Student: How does a binder grip a site where small nonpolar side chains lie among acidic, basic and polar ones? The target is a Ner winged helix-turn-helix DNA-binding domain-containing protein from Tistrella.

Target: MTLSVPTDPYVRTAWIVMQLRLRNTSLAEIARAHGWSKSVVSQALRSPLYLQEVAIADALDLTPEALFPERYDAAGHRRHPVKSTARSGGRNVEGKRPRRHAGAA

Starting nanobody: AVQLQASGGGFVQPGGSLRLSCAASGFLFSVRIMGWFRQAPGKEREFVSAIYPNGGDTYYADSVKGRFTISRDNSKNTVYLQMNSLRAEDTATYYCAARDVGLYPPSDEEAYRYWGQGTQVTVSS

Co-folded model of the target and the binder:
Amino acid sequence: MTLSVPTDPYVRTAWIVMQLRLRNTSLAEIARAHGWSKSVVSQALRSPLYLQEVAIADALDLTPEALFPERYDAAGHRRHPVKSTARSGGRNVEGKRPRRHAGAA
Amino acid sequence: AVQLQASGGGFVQPGGSLRLSCAASGFLFSVRIMGWFRQAPGKEREFVSAIYPNGGDTYYADSVKGRFTISRDNSKNTVYLQMNSLRAEDTATYYCAARDVGLYPPSDEEAYRYWGQGTQVTVSS
């Protein structure tokens, strides 16, 4: 199925929730599977949070650029910092982490 | 294309151990639930174990609990199955598989979208 992603951010938010439900998943289920709070996953719908964007987009069989094109430039490079982490060495995790559980480590 | 390359099978005596590995490519490994299934000759394929993207949520079939341990290394796109205290009944082809995060149970074979070719485990004296 070819997906046509809405361009308006508020319409897109509702559309994402609907598409996840059609695939028998949800923002809450994505959060649980990754050990993230639901609020962090929901925040990615409005603000650039790379790791959560990747997980949401992939659940819809899309790239983060296809789902949130305003977060990328014409050459396909992300406009906002990715890190931190992935990786890594320590707690890095892929982004600035987040928090919450990250503070326990 | 997607590849799930399972390895580490072989012959082992009862009570022995093996460690299976499954290297993934062609899809985003870090966001997938990964699973192991097995099929003995003449039997239906059955669930063995699954692991969620966070690496901490794991699930096991009753027949392998306490003997098998699943783990993953997202930096290497690899899922592992450590099999200890092997029994003749564990003889099977072991398949790794990947599925999307969702509400279906991790044991639901039909939820798994990508499948490896399998690796043979034979437990015999």

Tutor: It has to fit both shape and charge. All structures and outcomes here are computed predictions, with no binding measurements behind them. Each candidate makes replacements in the template, the best nanobody so far. Numbering is sequential, not by an antibody scheme.

Student: What about Tyr52 to Leu with Asp57 to Pro, in CDR2? Tyr52 rests on target Ala33, and Asp57 grazes target Arg32.

Tutor: The pair is far inferior by the score, with no reliable placement on the target. Losing the ring or constraining the backbone with proline could be responsible.

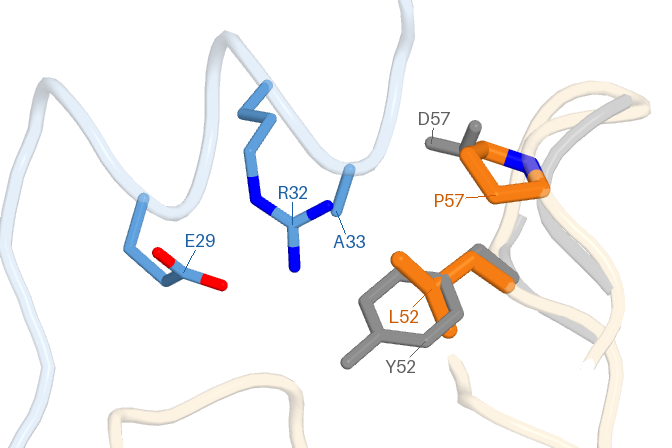
Tyr52 to Leu and Asp57 to Pro on the template's pose, with old side chains gray, new ones orange, and target Glu29, Arg32 and Ala33 blue. These views use one predicted model apiece and draw its polar contacts as dashes; some don't hold up in repeat predictions, and the text doesn't count them.

Student: And Tyr52 to Trp alone, keeping a ring beside target Ala33?

Tutor: That is expected to hurt, and the pose is uncertain. The site may suit tyrosine's particular shape.

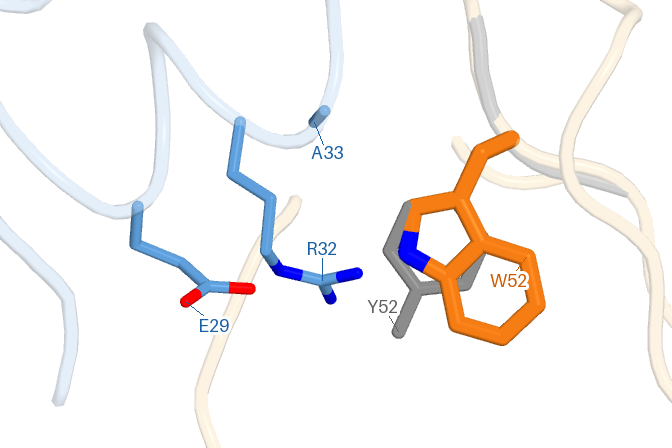
Tyr52 to Trp on the template's pose, with target Glu29, Arg32 and Ala33.

Student: Pro53 lies against target Ala33 and His34. What of Pro53 to Ala, with Asp57 to Ser near target Arg32?

Tutor: Predicted affinity is lower, and no dependable pose emerges. Proline may shape CDR2, but either replacement could be at fault.

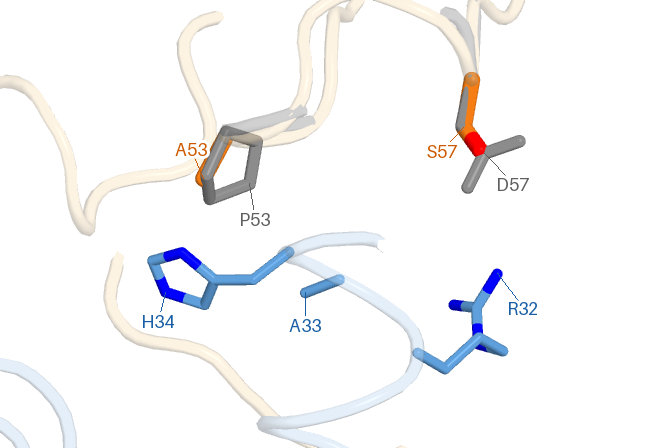
Pro53 to Ala and Asp57 to Ser on the template's pose, with target Arg32, Ala33 and His34.

Student: Suppose Pro53 to Leu accompanies Leu28 to Tyr, where CDR1 touches target Asp58?

Tutor: This candidate is inferior by the score, its placement unresolved. Losing proline is again a possible cause, though so is the added ring.

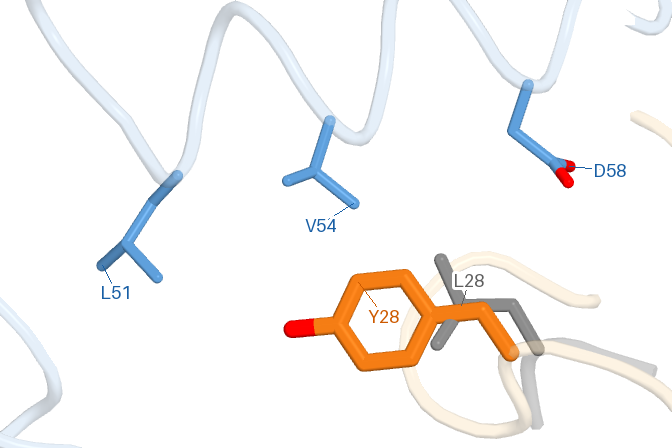
Leu28 to Tyr on the template's pose, with target Leu51, Val54 and Asp58.

Student: In CDR3, Leu103 contacts target Asn24 and Glu29, and shares a backbone hydrogen bond with that asparagine. What does Leu103 to Ser do?

Tutor: It is predicted to be deleterious. The new contacts are uncertain, but serine is probably too small to cover the same surface.

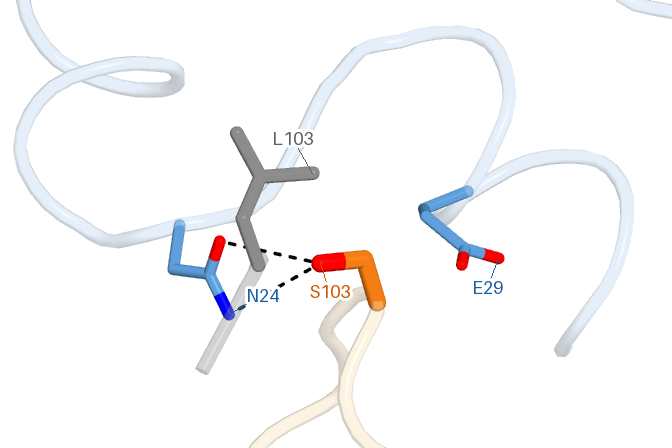
Leu103 to Ser, with target Asn24 and Glu29.

Student: Val31 in CDR1 sits against target His34, Ala55 and Asp58. How does Val31 to Tyr fare?

Tutor: It is expected to hurt this template. With no trustworthy pose, contacts cannot explain why.

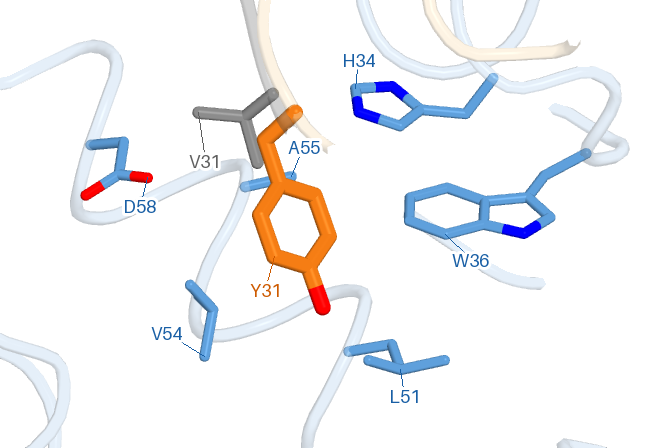
Val31 to Tyr, with target His34, Trp36, Leu51, Val54, Ala55 and Asp58.

Student: What about Leu103 to Lys, where leucine meets target Asn24 and Glu29?

Tutor: Predicted affinity is lower, and the binder has no convincing placement. Together with the serine result, this suggests that nonpolar packing matters here despite the nearby acid.

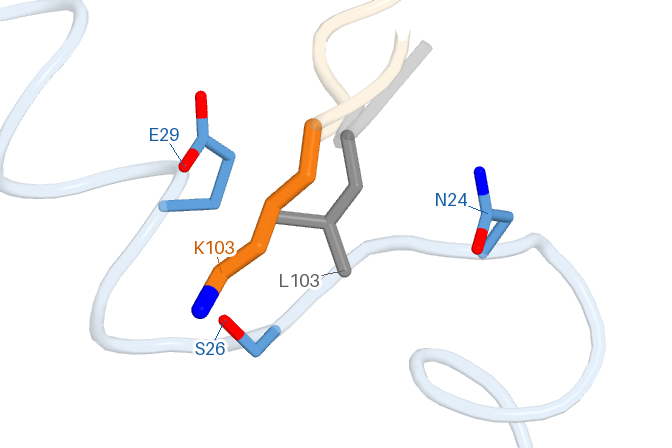
Leu103 to Lys on the template's pose, with target Asn24, Ser26 and Glu29.

Student: Ser30 in CDR1 only brushes target His34. And Ser30 to Leu?

Tutor: It is inferior by the score, with the pose in doubt. So faint an original contact offers little explanation.

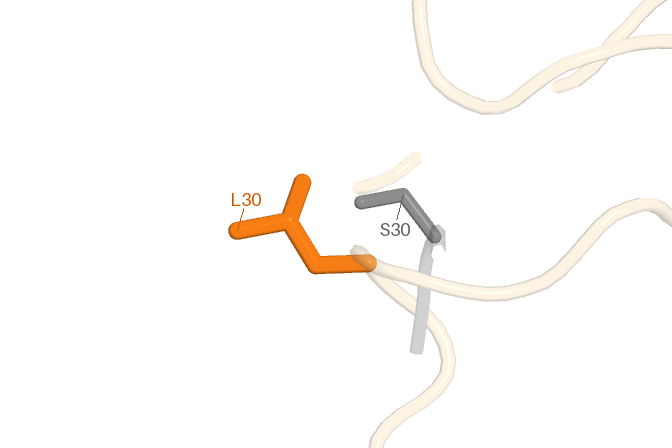
Ser30 to Leu, with no target residue close enough to draw.

Student: Tyr104 in CDR3 leans on target Asn24. What happens with Tyr104 to Leu?

Tutor: That is predicted to be deleterious, leaving no reliable pose. Perhaps a purely nonpolar side chain is a poor partner for the target's amide.

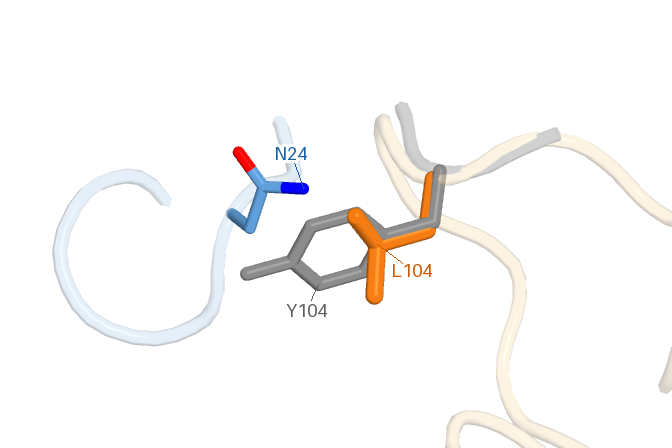
Tyr104 to Leu on the template's pose, with target Asn24.

Student: Consider Val31 to Tyr together with Asp100 to Asn. Val31 touches target His34, Ala55 and Asp58, while Asp100 in CDR3 lies near that same Asp58.

Tutor: This candidate is far superior by the score and becomes the template. Tyr31 keeps valine's contacts and adds target Val54. Asn100 hydrogen-bonds to target Asp61 and the backbone of Asp58, and binder Leu103 gains contact with target Thr25. The neutral amide probably relieves repulsion between two acids. Since Tyr31 alone is expected to hurt, Asn100 makes the difference when tyrosine is present, although its effect alone is unknown.

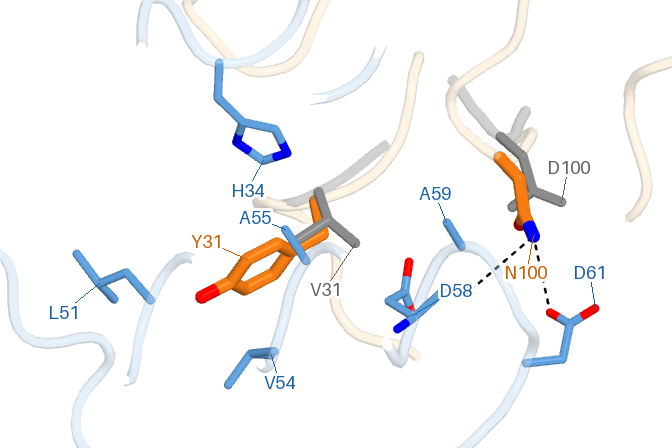
Val31 to Tyr and Asp100 to Asn, with target His34, Leu51, Val54, Ala55, Asp58, Ala59 and Asp61.

Student: The binder's own Arg32, in CDR1, presses against target Asp58 and forms a salt bridge with it. What of Arg32 to Lys?

Tutor: Predicted affinity is higher, so Lys32 is carried forward. The salt bridge remains, although target Asp58 loses its contact with binder Leu28 and its backbone hydrogen bond to Asn100. The smaller charged group may fit more easily, but the contacts do not clearly explain the gain.

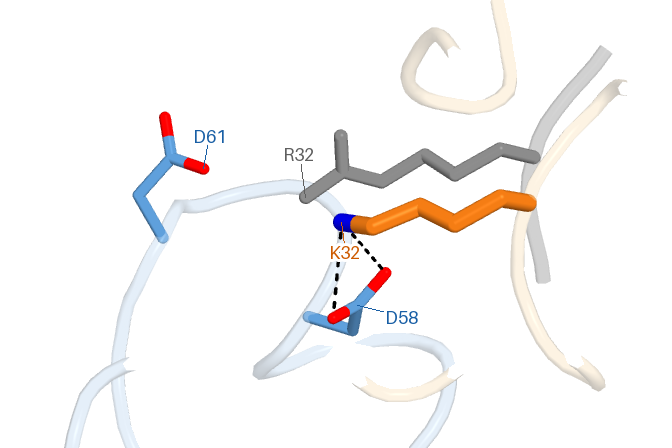
Binder Arg32 to Lys, with target Asp58 and Asp61.

Student: Asn54 in CDR2 hydrogen-bonds to the backbone of target Arg32 and Ala33, and nestles against Ala33 and His34. And Asn54 to Met?

Tutor: It is predicted to be strongly deleterious. The binder shifts, Leu28 regains target Asp58, and Met54 touches only target His34. Methionine's side chain cannot donate hydrogen bonds, so an anchor is probably lost.

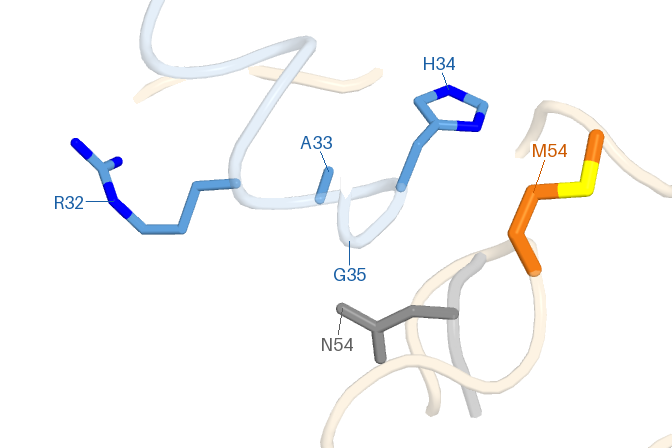
Asn54 to Met, with target Arg32, Ala33, His34 and Gly35.

Student: Tyr31 covers target His34, Val54, Ala55 and Asp58. How does Tyr31 to Leu compare?

Tutor: It is inferior by the score. Leucine reaches the same residues, but the pose moves. In this template, the broad ring may fill the space between the helices better.

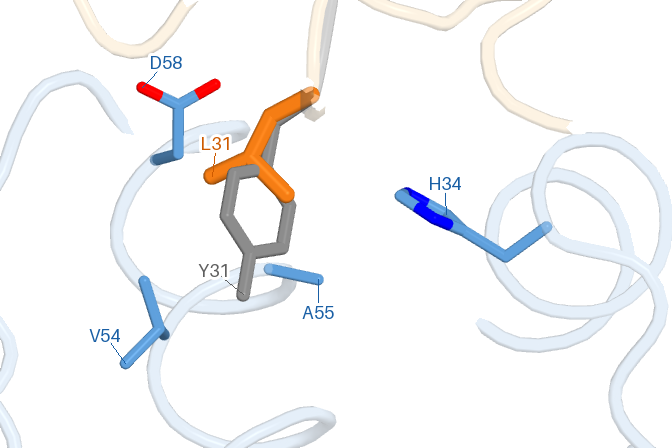
Tyr31 to Leu, with the template laid onto the new pose beside target His34, Val54, Ala55 and Asp58.

Student: What about Tyr52 to Arg, where the ring meets target Ala33?

Tutor: That is expected to hurt. In a shifted pose, Arg52 keeps that contact and forms a salt bridge with target Glu29, but also approaches target Arg32. Repulsion and the loss of tyrosine's shape may outweigh the new bridge.

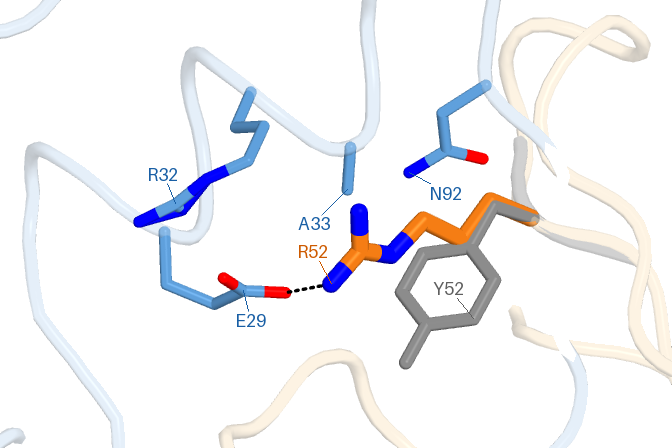
Tyr52 to Arg, with the template laid onto the new pose beside target Glu29, Arg32, Ala33 and Asn92.

Student: And Tyr104 to Asn, at the contact with target Asn24?

Tutor: It is predicted to be beneficial and joins the template. Asn104 hydrogen-bonds to target Asn24. Pairing amides seems to suit this spot better than offering tyrosine's ring or leucine's hydrocarbon.

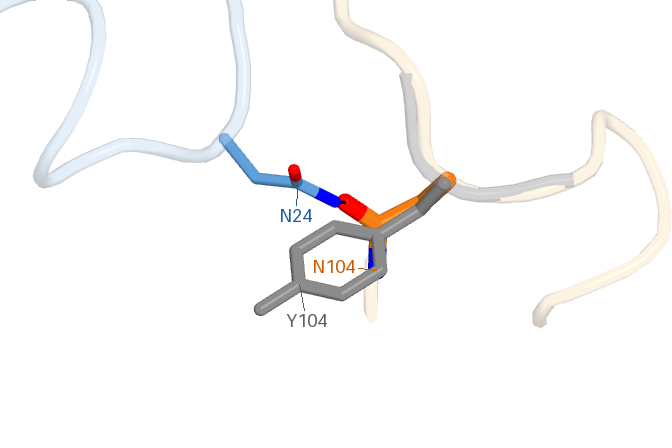
Tyr104 to Asn, with target Asn24.

Student: Lys32 has its salt bridge to target Asp58. What follows from Lys32 to Asn?

Tutor: Predicted affinity is much lower. Asn32 scarcely reaches target Asp58, and binder Tyr31 loses contact with it. This position probably needs the length and positive charge that lysine and arginine share.

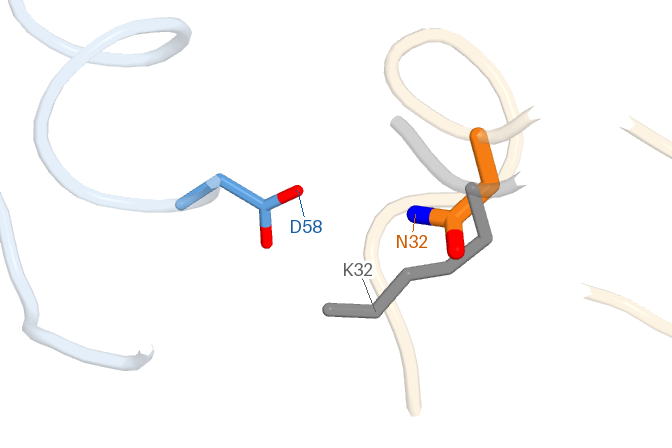
Lys32 to Asn, with target Asp58.

Student: Which design is best overall?

Tutor: The one carrying Val31 to Tyr, Arg32 to Lys, Asp100 to Asn and Tyr104 to Asn. It is far superior to the start by the score, with a confidently predicted interface.

Final nanobody: AVQLQASGGGFVQPGGSLRLSCAASGFLFSYKIMGWFRQAPGKEREFVSAIYPNGGDTYYADSVKGRFTISRDNSKNTVYLQMNSLRAEDTATYYCAARNVGLNPPSDEEAYRYWGQGTQVTVSS

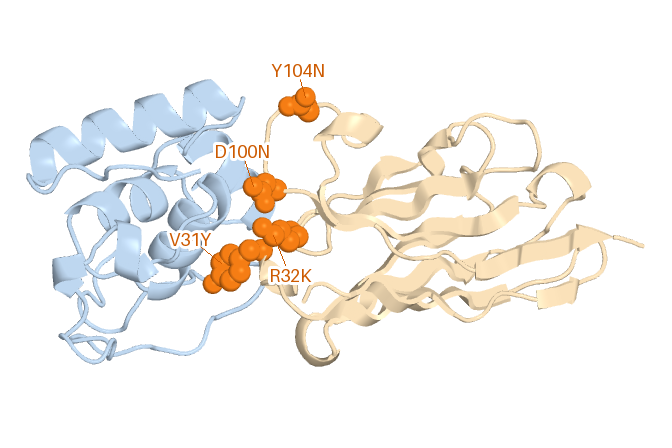
The final complex, with the target pale blue, the binder pale orange and side chains that differ from the start as orange spheres.

Student: So what does this target want from a binder?

Tutor: Around target Asp58 and Asp61, the predictions favor salt bridges from binder Lys32 and Arg113, and a neutral amide at 100 accompanied by tyrosine at 31. Against target Ala33 and His34, they favor packing from Tyr52 and probably Pro53, with Asn54 bonding to the backbone and Asp57 pairing with target Arg32. Along the target's Asn24 and Thr25 loop, they favor nonpolar Val101 and Leu103, both making backbone hydrogen bonds, and an amide at 104.

They disfavor an acid at binder position 100 alongside Tyr31, a short neutral residue at 32, losing the hydrogen bonds at 54, serine or lysine at 103, and leucine at 30 or 104. They also disfavor trading Tyr52 for a larger ring or a positive charge.